The binder covers a mostly helical surface of FlgN, a flagellar export chaperone from Lachnospira multipara. Phenylalanine, leucine, isoleucine and methionine side chains lie there among lysines and acidic residues. All structures and binding outcomes here come from computation, not measurement.

Target sequence: MENYLEILKDSLIKKIRILEEIVKIDDEQTTLFSTDKDNEDRIRETFDRKSALIDEINRMDAGFESVFEKVKEQLDNRKDEYKKEIKEMQELIKRITDLSMHIEAQEKRNKSLVNGNLSSMRKELSNAKRSTSLAKQYYSTMNKIANVDPQFMDSKR

Starting binder, a 67-residue minibinder: MKTDLGQDEFLDFLYYFAMDKDGKPNSKFVRLLEERNKISETKDDSDSKKKKLKILRKLIDVSEEAV

Backbone model:
């Protein structure tokens, strides 16, 4: 018989690893948004990678609730027997919450960078009296990003 | 497509382990949860999400003390 509490713990550890990867992607995005280079394809790749990770989190979140119902049945007035494991899981949830707070701050910062880039690009396009297909494409991408809540910036599919 | 990195799935876990032996809800937990729910009803912006995460952190602390 599998230990449902261990299954929950393992899912929390996996979620932490996914969130740590998102932190890395958001750091990469900060660099990409801070550079004056034409890097639209790299930016698009970061959003595609992050979207896949978020989809995985959603599947895990649904699984967590299902397994927790079985954990409640398994524990049935025996919470004290699993006190150490429960405290370990509470620490993992705390780590996940701290990572989520960190990611929220990263995404807010990245949105500010995108908005700043849009202002600069609008001025440059106007002053040049012409634009290239690439510059218009990059501007369009940044404009879509700027219209997303900074907690989660989506990629267009 | 947007997703919420929020921690709603943990609320049942934390609530369950915040209850006493008789199954009585922890009153501090309930008040914090109600505070969190009010934020969700009014806004869904960056500042609101930050506030909800801070309350979630407090909910974790309450649940830990109960265990």
């Amino acid at each position: 018989m599998e230990n449902y509490l261990e299954i929950l713990k393992d899912s929390l550890i996996k979620k932490i690893r996914i969130l740590e990867e998102i932190v890395k992607i958001d750091d990469e995005q900060t660099t990409l948004f801070s550079t004056d280079k034409d890097n639209e394809d790299r930016i698009r790749e970061t959003f595609d990678r992050k979207s896949a990770l978020i989809d995985e989190i959603n599947r895990m979140d649904a699984g967590f609730e299902s397994v927790f119902e079985k954990v409640k049945e398994q524990l049935d007035n025996r919470k004290d027997e699993y006190k150490k494991e429960i405290k370990e899981m509470q620490e993992l949830i705390k780590r996940i919450t701290d990572l989520s707070m960190h990611i929220e701050a990263q995404e807010k910062r990245n949105k500010s960078l995108v908005n700043g880039n849009l202002s600069s690009m609008r001025k440059e396009l106007s002053n040049a009296k012409r634009s290239t297909s690439l510059a218009k494409q990059y501007y369009s991408t940044m404009n879509k990003i700027a219209n997303v809540d900074p907690q989660f910036m989506d990629s267009k599919r | 497509m947007k997703t919420d990195l929020g921690q709603d799935e943990f609320l049942d876990f934390l609530y369950y382990f915040a209850m006493d032996k008789d199954g009585k809800p922890n009153s501090k937990f309930v008040r914090l949860l109600e505070e969190r729910n009010k934020i969700s009803e009014t806004k869904d912006d960056s500042d609101s999400k930050k506030k909800k995460l801070k309350i979630l952190r407090k909910l974790i602390d309450v649940s830990e003390e109960a265990v």

Each round mutates the reference, meaning the best binder so far. Mutations always belong to the binder, and the partners they contact belong to the target.

Round 1: what do K2S, D4F, F17V and K54E do to the starting design?

Prediction: Binding is expected to improve, and this becomes the reference. In helix 1, Phe4 meets target Leu19, Ile22, Ile54 and Ile57, where aspartate had no stable partner, so hydrophobic burial is a plausible gain. In helix 2, Val17 keeps target Ile86 but loses Leu75. Ser2 and Glu54 make little or no contact. The pose also shifts, and no mutation can take sole credit.

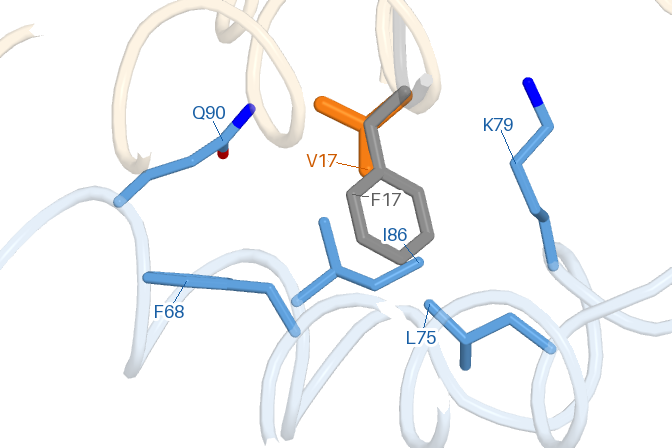
F17V near target Leu75, Lys79 and Ile86, with the old side chain gray, the new one orange and target residues blue. In every panel, a dashed line is a polar contact in that particular model; only those that persist from model to model count as bonds in the text.

Round 2: how do E9F, L14F, R57K and E64K fare?

Prediction: Predicted affinity falls sharply, so the reference stands. In helix 2, Phe9 loses target Glu65 and Phe14 adds Gln90. In helix 4, Lys57 retains the salt bridge to target Asp98, while Lys64 pairs with Glu91 instead of Lys94. These contacts do not explain so large a drop.

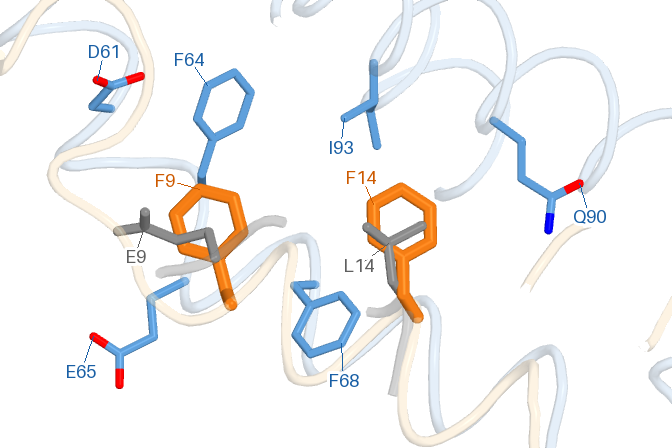
E9F and L14F beside target Phe64, Phe68, Gln90 and Ile93.

Round 3: what follows from S46D, R57H, S63H and E64N, all in helix 4?

Prediction: This is a far poorer predicted binder and is dropped. The original serines hydrogen-bond to target Glu104 and Gln90, while binder Arg57 and Glu64 form salt bridges. The variant cannot be placed reliably, so its contacts are unknown.

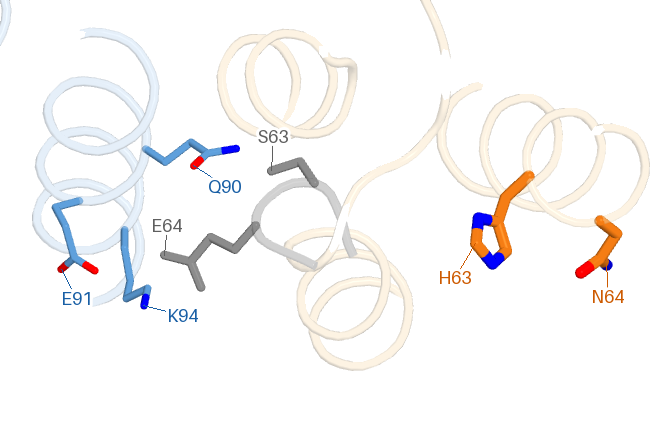
E64N and S63H laid onto the earlier pose, near target Gln90, Glu91 and Lys94.

Round 4: what about F10Y, K49R, K50M and E64Q?

Prediction: The set is predicted to boost binding and is carried forward. In helix 2, Tyr10 stays against target Leu12, Ile93 and Ile96 and adds a hydrogen bond to Lys15. In helix 4, Arg49 gains a salt bridge to target Glu104, and Met50 finds new contact with Met101 and Glu104. Neutral Gln64 hydrogen-bonds to target Glu91 and Lys94, perhaps relieving repulsion from Glu91. Any of these may contribute.

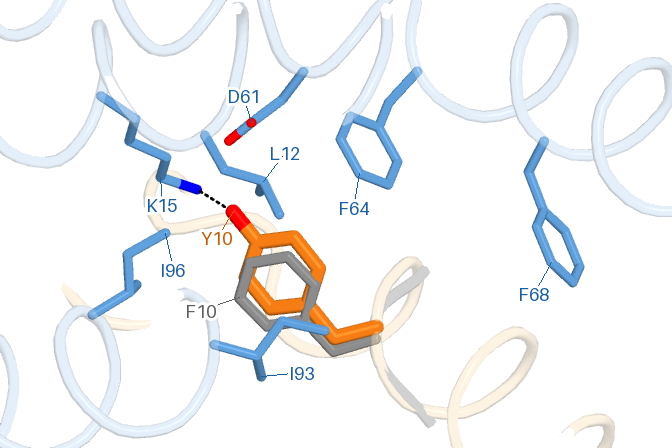
F10Y among target Leu12, Lys15, Phe64, Ile93 and Ile96.

Round 5: how does the binder respond to Y10K, R49Q, E54I and Q64D?

Prediction: The modelled interface deteriorates badly, and the set is rejected. Lys10 pairs with target Asp61 but brings charge near Lys15 and into hydrophobic surroundings, a likely cost. Gln49 loses the bridge to target Glu104, Asp64 turns to Lys87, and the pose shifts. Binder Ile54 remains peripheral.

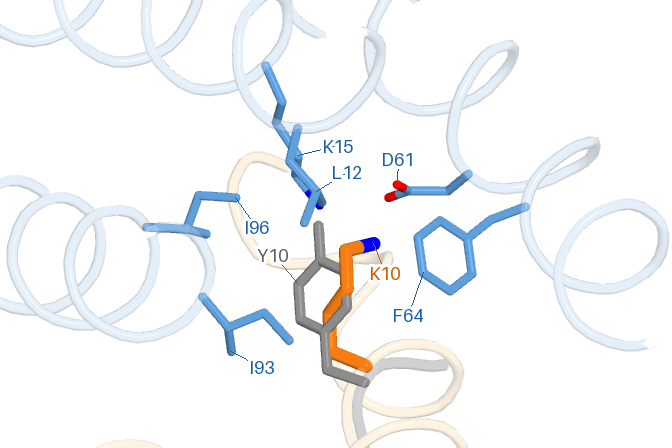
Y10K among target Leu12, Lys15, Asp61 and Phe64.

Round 6: what is the effect of F4M, M19W, E54Q and D61Y?

Prediction: Predicted affinity holds about level, and the reference stays. Met4 gives up target Ile54, while Gln54 and Tyr61 hardly engage. Loop residue Trp19 keeps the hydrogen bond to target Lys79, which uses the binder's backbone and so needs no particular side chain.

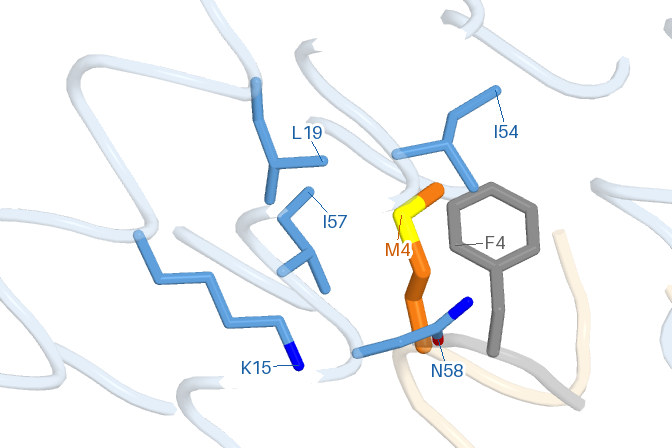
F4M near target Lys15, Ile54 and Ile57.

Round 7: where do M1Q, M19L and R57K lead?

Prediction: Expected binding is much the same, so none is kept. Gln1 loses target Glu107, and Leu19 preserves the backbone bond. Lys57 sheds arginine's packing against target Lys94 and Thr97 but still pairs with Asp98. A new bridge from binder Asp61 to target Lys94 may offset the losses.

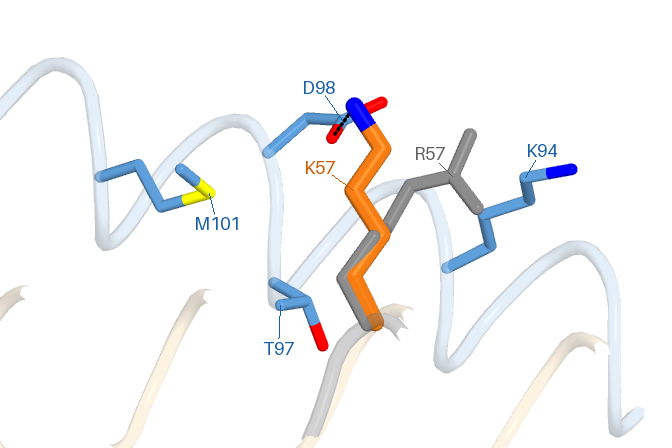
R57K beside target Lys94, Thr97 and Asp98.

Round 8: what happens with F4E, E9L and I60Q?

Prediction: Together they are expected to hurt and are set aside. Glu4 loses target Ile54, whereas Leu9 still meets Phe64. In helix 4, Gln60 hydrogen-bonds to target Thr97 and the Ile93 backbone, which may not repay the cost of taking an amide out of water.

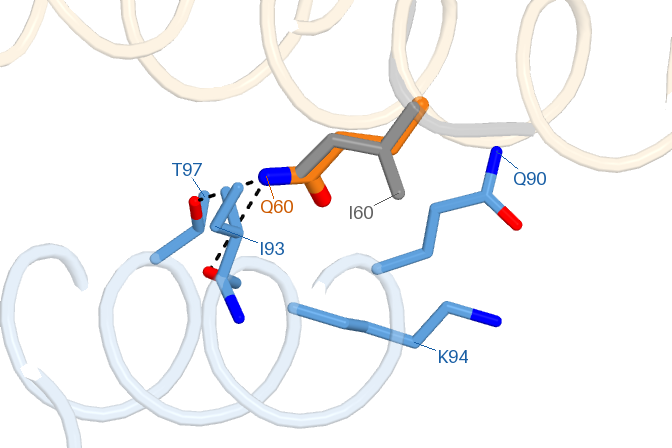
I60Q beside target Ile93, Lys94 and Thr97.

Round 9: how do L5Y, E9H, E54M and R57K compare with the reference?

Prediction: Modelled binding barely moves, and the reference remains. In helix 1, Tyr5 trades target Ser100 for Ile54, Ile103 and a hydrogen bond to Glu107. His9 moves from target Phe64 to Asp61, Met54 stays marginal, and Lys57 keeps its salt bridge. The new contacts bring no evident net gain.

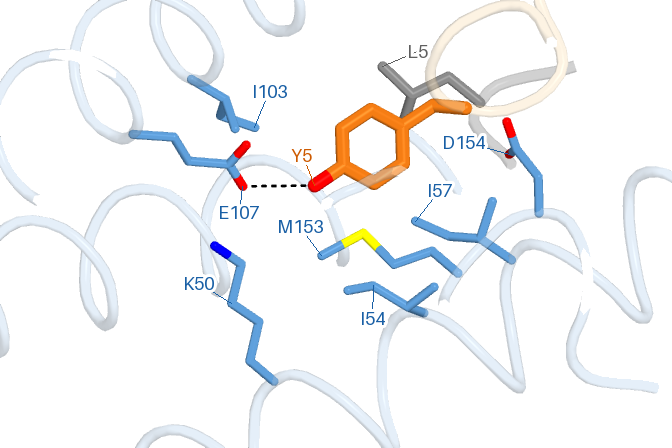
L5Y near target Ile54, Ile103 and Glu107.

Round 10: what comes of F4I, F13L, S46D and R57K?

Prediction: The result is a comparable predicted binder and is not adopted. Ile4 and Lys57 keep target Ile54 and Asp98, respectively. In helix 2, the smaller Leu13 holds target Phe68 and Met89 but loses Ile93. Asp46 lies near both target Glu104 and Lys111, so repulsion and attraction may cancel.

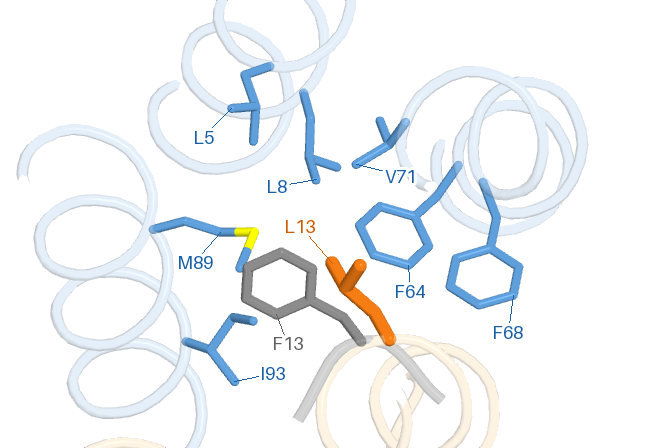
F13L among target Phe68, Met89 and Ile93.

Round 11: what do F13Y, L53H and I60T bring?

Prediction: They are predicted to diminish binding and are discarded. Tyr13 adds target Phe64, His53 in helix 4 stays on Ser100 and Met101, and Thr60 exchanges Thr97 for Gln90. Each puts a polar group where a nonpolar side chain sat, a possible penalty. Binder Leu5 and Ser63 also lose backbone hydrogen bonds.

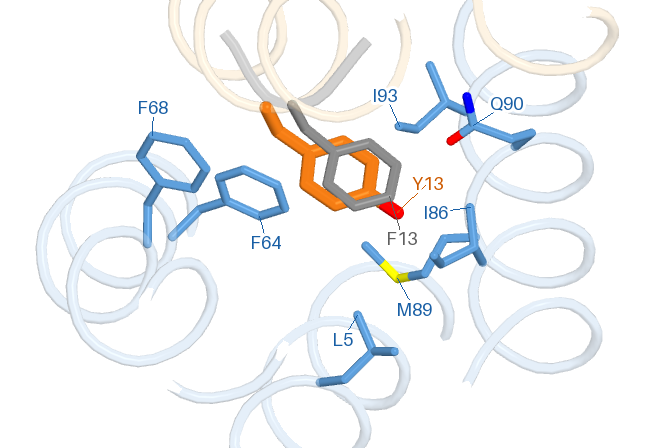
F13Y among target Phe64, Phe68, Met89 and Ile93.

Round 12: how do F13L, L14Y, D47N and R49A turn out?

Prediction: Predicted affinity falls steeply, leaving the reference in place. Asn47 and Ala49 forfeit helix 4's salt bridges to target Lys108 and Glu104. Leu13 again loses target Ile93, and the bulkier Tyr14 gains no partner. Since F13L appeared in a neutral round, the lost bridges or the added bulk are likelier causes.

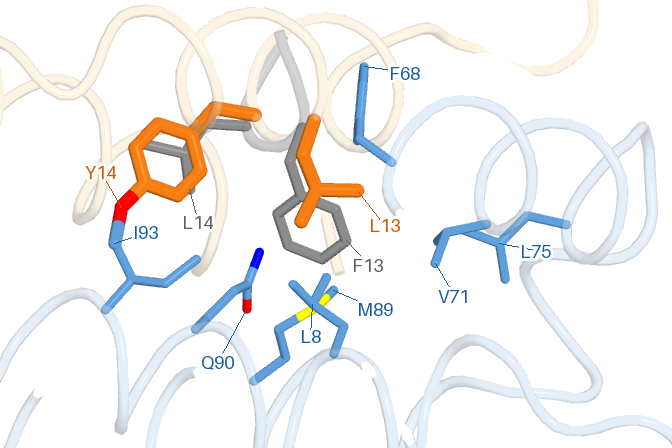
F13L and L14Y near target Phe68, Met89 and Ile93.

Round 13: what about E9M, M19G, R57V and I60A?

Prediction: Little change in binding is expected, and the reference holds. Val57 loses the bridge to target Asp98, and Ala60 gives up most of isoleucine's packing. Met9 spreads across target Asp61, Phe64 and Glu65, possibly compensating. Even Gly19 maintains the backbone bond to target Lys79.

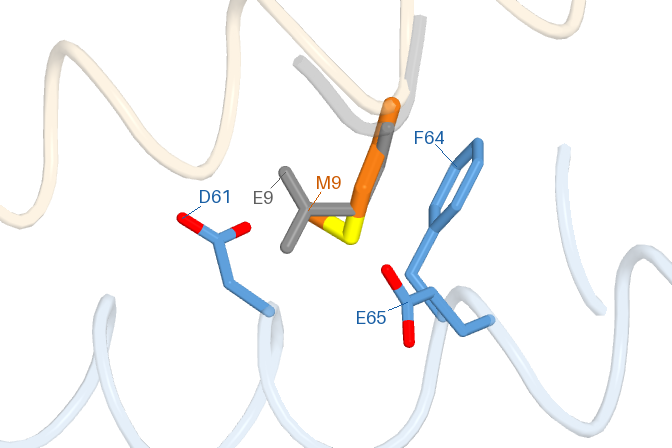
E9M beside target Asp61, Phe64 and Glu65.

Round 14: what results from Y16F, M19A and S63F?

Prediction: This combination is expected to hurt greatly and is dropped. Phe16 in helix 2 and Ala19 keep their predecessors' contacts. Phe63 rests against target Gln90 without serine's hydrogen bonds, which may matter, although contacts elsewhere along binder helix 2 also disappear.

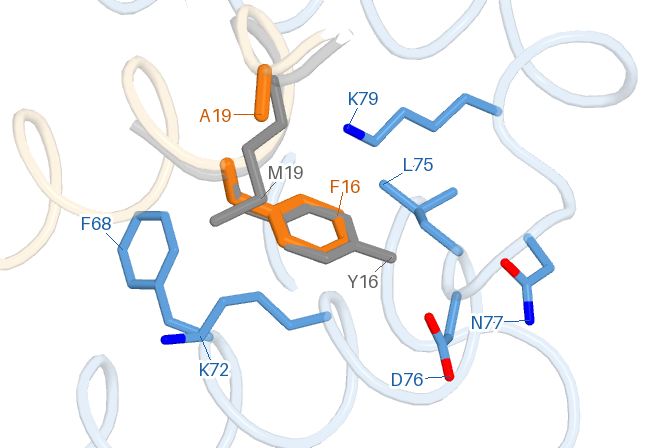
Y16F and M19A near target Lys72, Leu75 and Lys79.

Round 15: how do Q7N, E9Q and V17F fare?

Prediction: Predicted affinity rises, making this the reference. Loop residue Asn7 hydrogen-bonds to target Lys15 and Ser100, where glutamine only grazed Ser100. Gln9 hydrogen-bonds to target Asp61 and lies against Phe64 and Glu65, an acidic neighbourhood that plausibly suits an amide. The restored Phe17 reaches beyond target Ile86 to Phe68, Leu75 and Lys79. Their individual shares are unresolved.

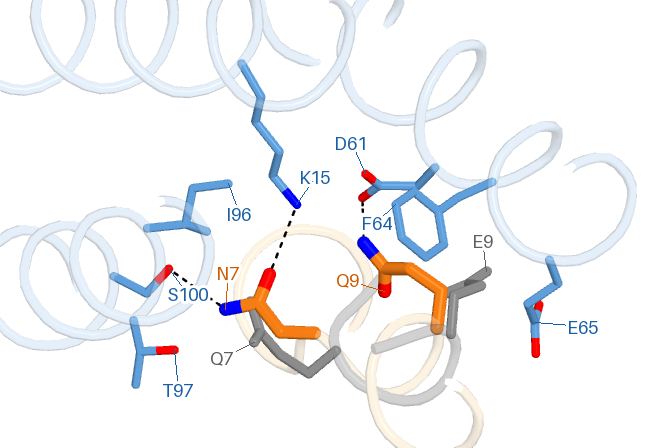
E9Q and Q7N near target Lys15, Asp61, Glu65 and Ser100.

Round 16: what is the effect of F4I, Y16H and S63K?

Prediction: A much poorer predicted binder results, and it is not kept. Ile4 loses target Ile22, while His16 trades packing against Lys79 for a hydrogen bond to Asp76. Lys63 scarcely reaches target Gln90, again suggesting that serine's hydrogen bonds matter.

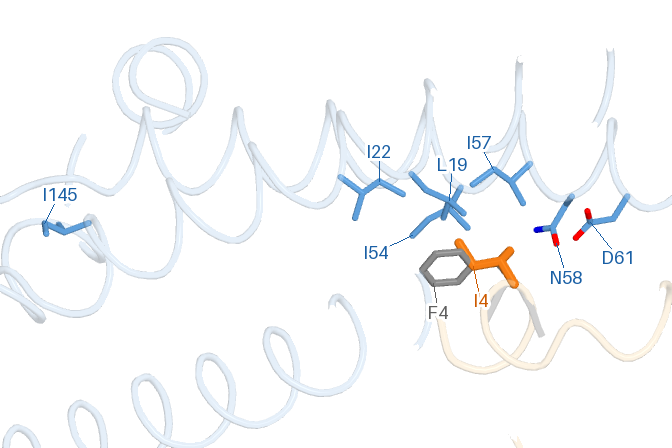
F4I near target Ile22, Ile54 and Ile57.

Round 17: where do Q9S, Y10E and L14F lead?

Prediction: The modelled interface deteriorates severely, so the reference stays. Short Ser9 loses the hydrogen bond to target Asp61. Glu10 pairs with target Lys15 but sits near acidic Asp61 and abandons Leu12, Phe64 and Ile96, suggesting that neither charge replaces a ring here. Binder Phe14 adds contact with target Ile93 without rescuing the set.

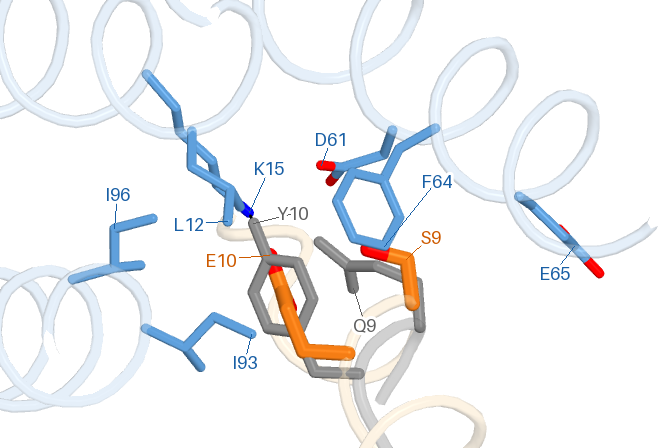
Y10E and Q9S among target Lys15, Asp61, Phe64 and Ile93.

Round 18: what happens with F17V, R49H and E54V?

Prediction: Predicted binding is essentially unchanged, and the reference is retained. Val17 packs only against target Ile86, but binder Tyr16 picks up Leu75, perhaps compensating. His49 holds target Glu104 by a hydrogen bond instead of a salt bridge, and Val54 merely brushes Met101.

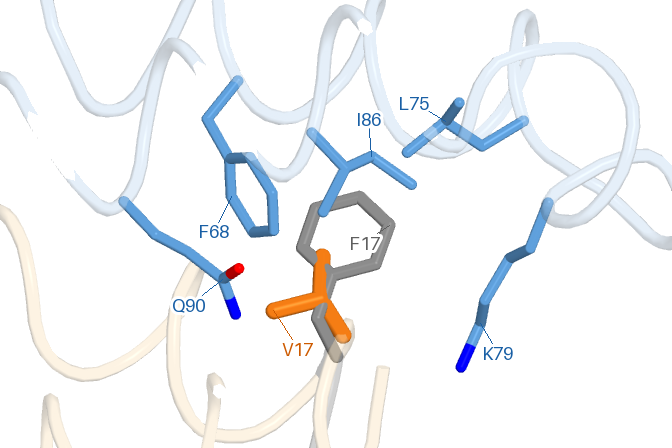
F17V near target Phe68, Leu75, Lys79 and Ile86.

The best design comes from round 15 and is a far better predicted binder than the start, with a confidently modelled interface. It carries K2S, D4F, Q7N, E9Q, F10Y, K49R, K50M, K54E and E64Q.

Final sequence: MSTFLGNDQYLDFLYYFAMDKDGKPNSKFVRLLEERNKISETKDDSDSRMKKLEILRKLIDVSQEAV

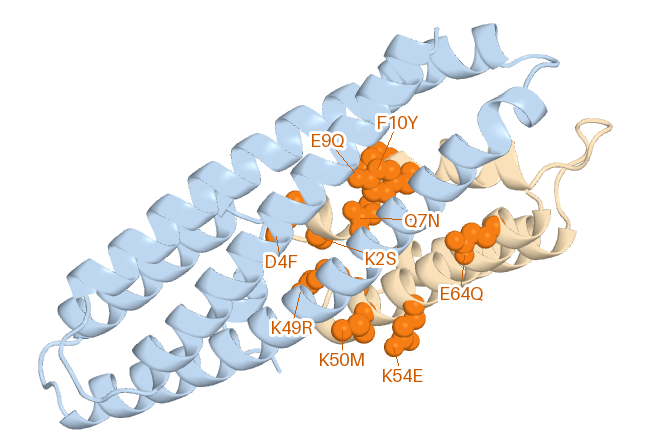
The final complex, with the target pale blue, the binder pale orange and side chains that differ from the start as orange spheres.

Because mutations came in groups, preferences at single positions are inferences. The predictions favor a hydrophobic face on binder helix 2, with Tyr10, Phe13, Tyr16 and Phe17 covering target Leu12, Phe64, Phe68, Leu75, Met89 and Ile93. Binder position 10 appears to need a ring, whereas 13 and 17 can accept smaller hydrophobic residues. Nearby, the models favor Phe4 against the target's isoleucines, though methionine or isoleucine can serve, and amides at 7 and 9 for hydrogen bonding.

On binder helix 4, the predictions favor Ser63 bonded to target Gln90, Gln64 between target Glu91 and Lys94, and arginine or histidine at 49 to hold target Glu104. Binder Met50, Leu53 and Ile60 supply nonpolar packing, while positions 19, 54 and 57 are comparatively permissive. The changes to avoid, seen only in poorer predicted binders, include charge at 10, aromatics at 14, polar residues at 60, bulky replacements at 63, and side chains at 49 that let go of target Glu104.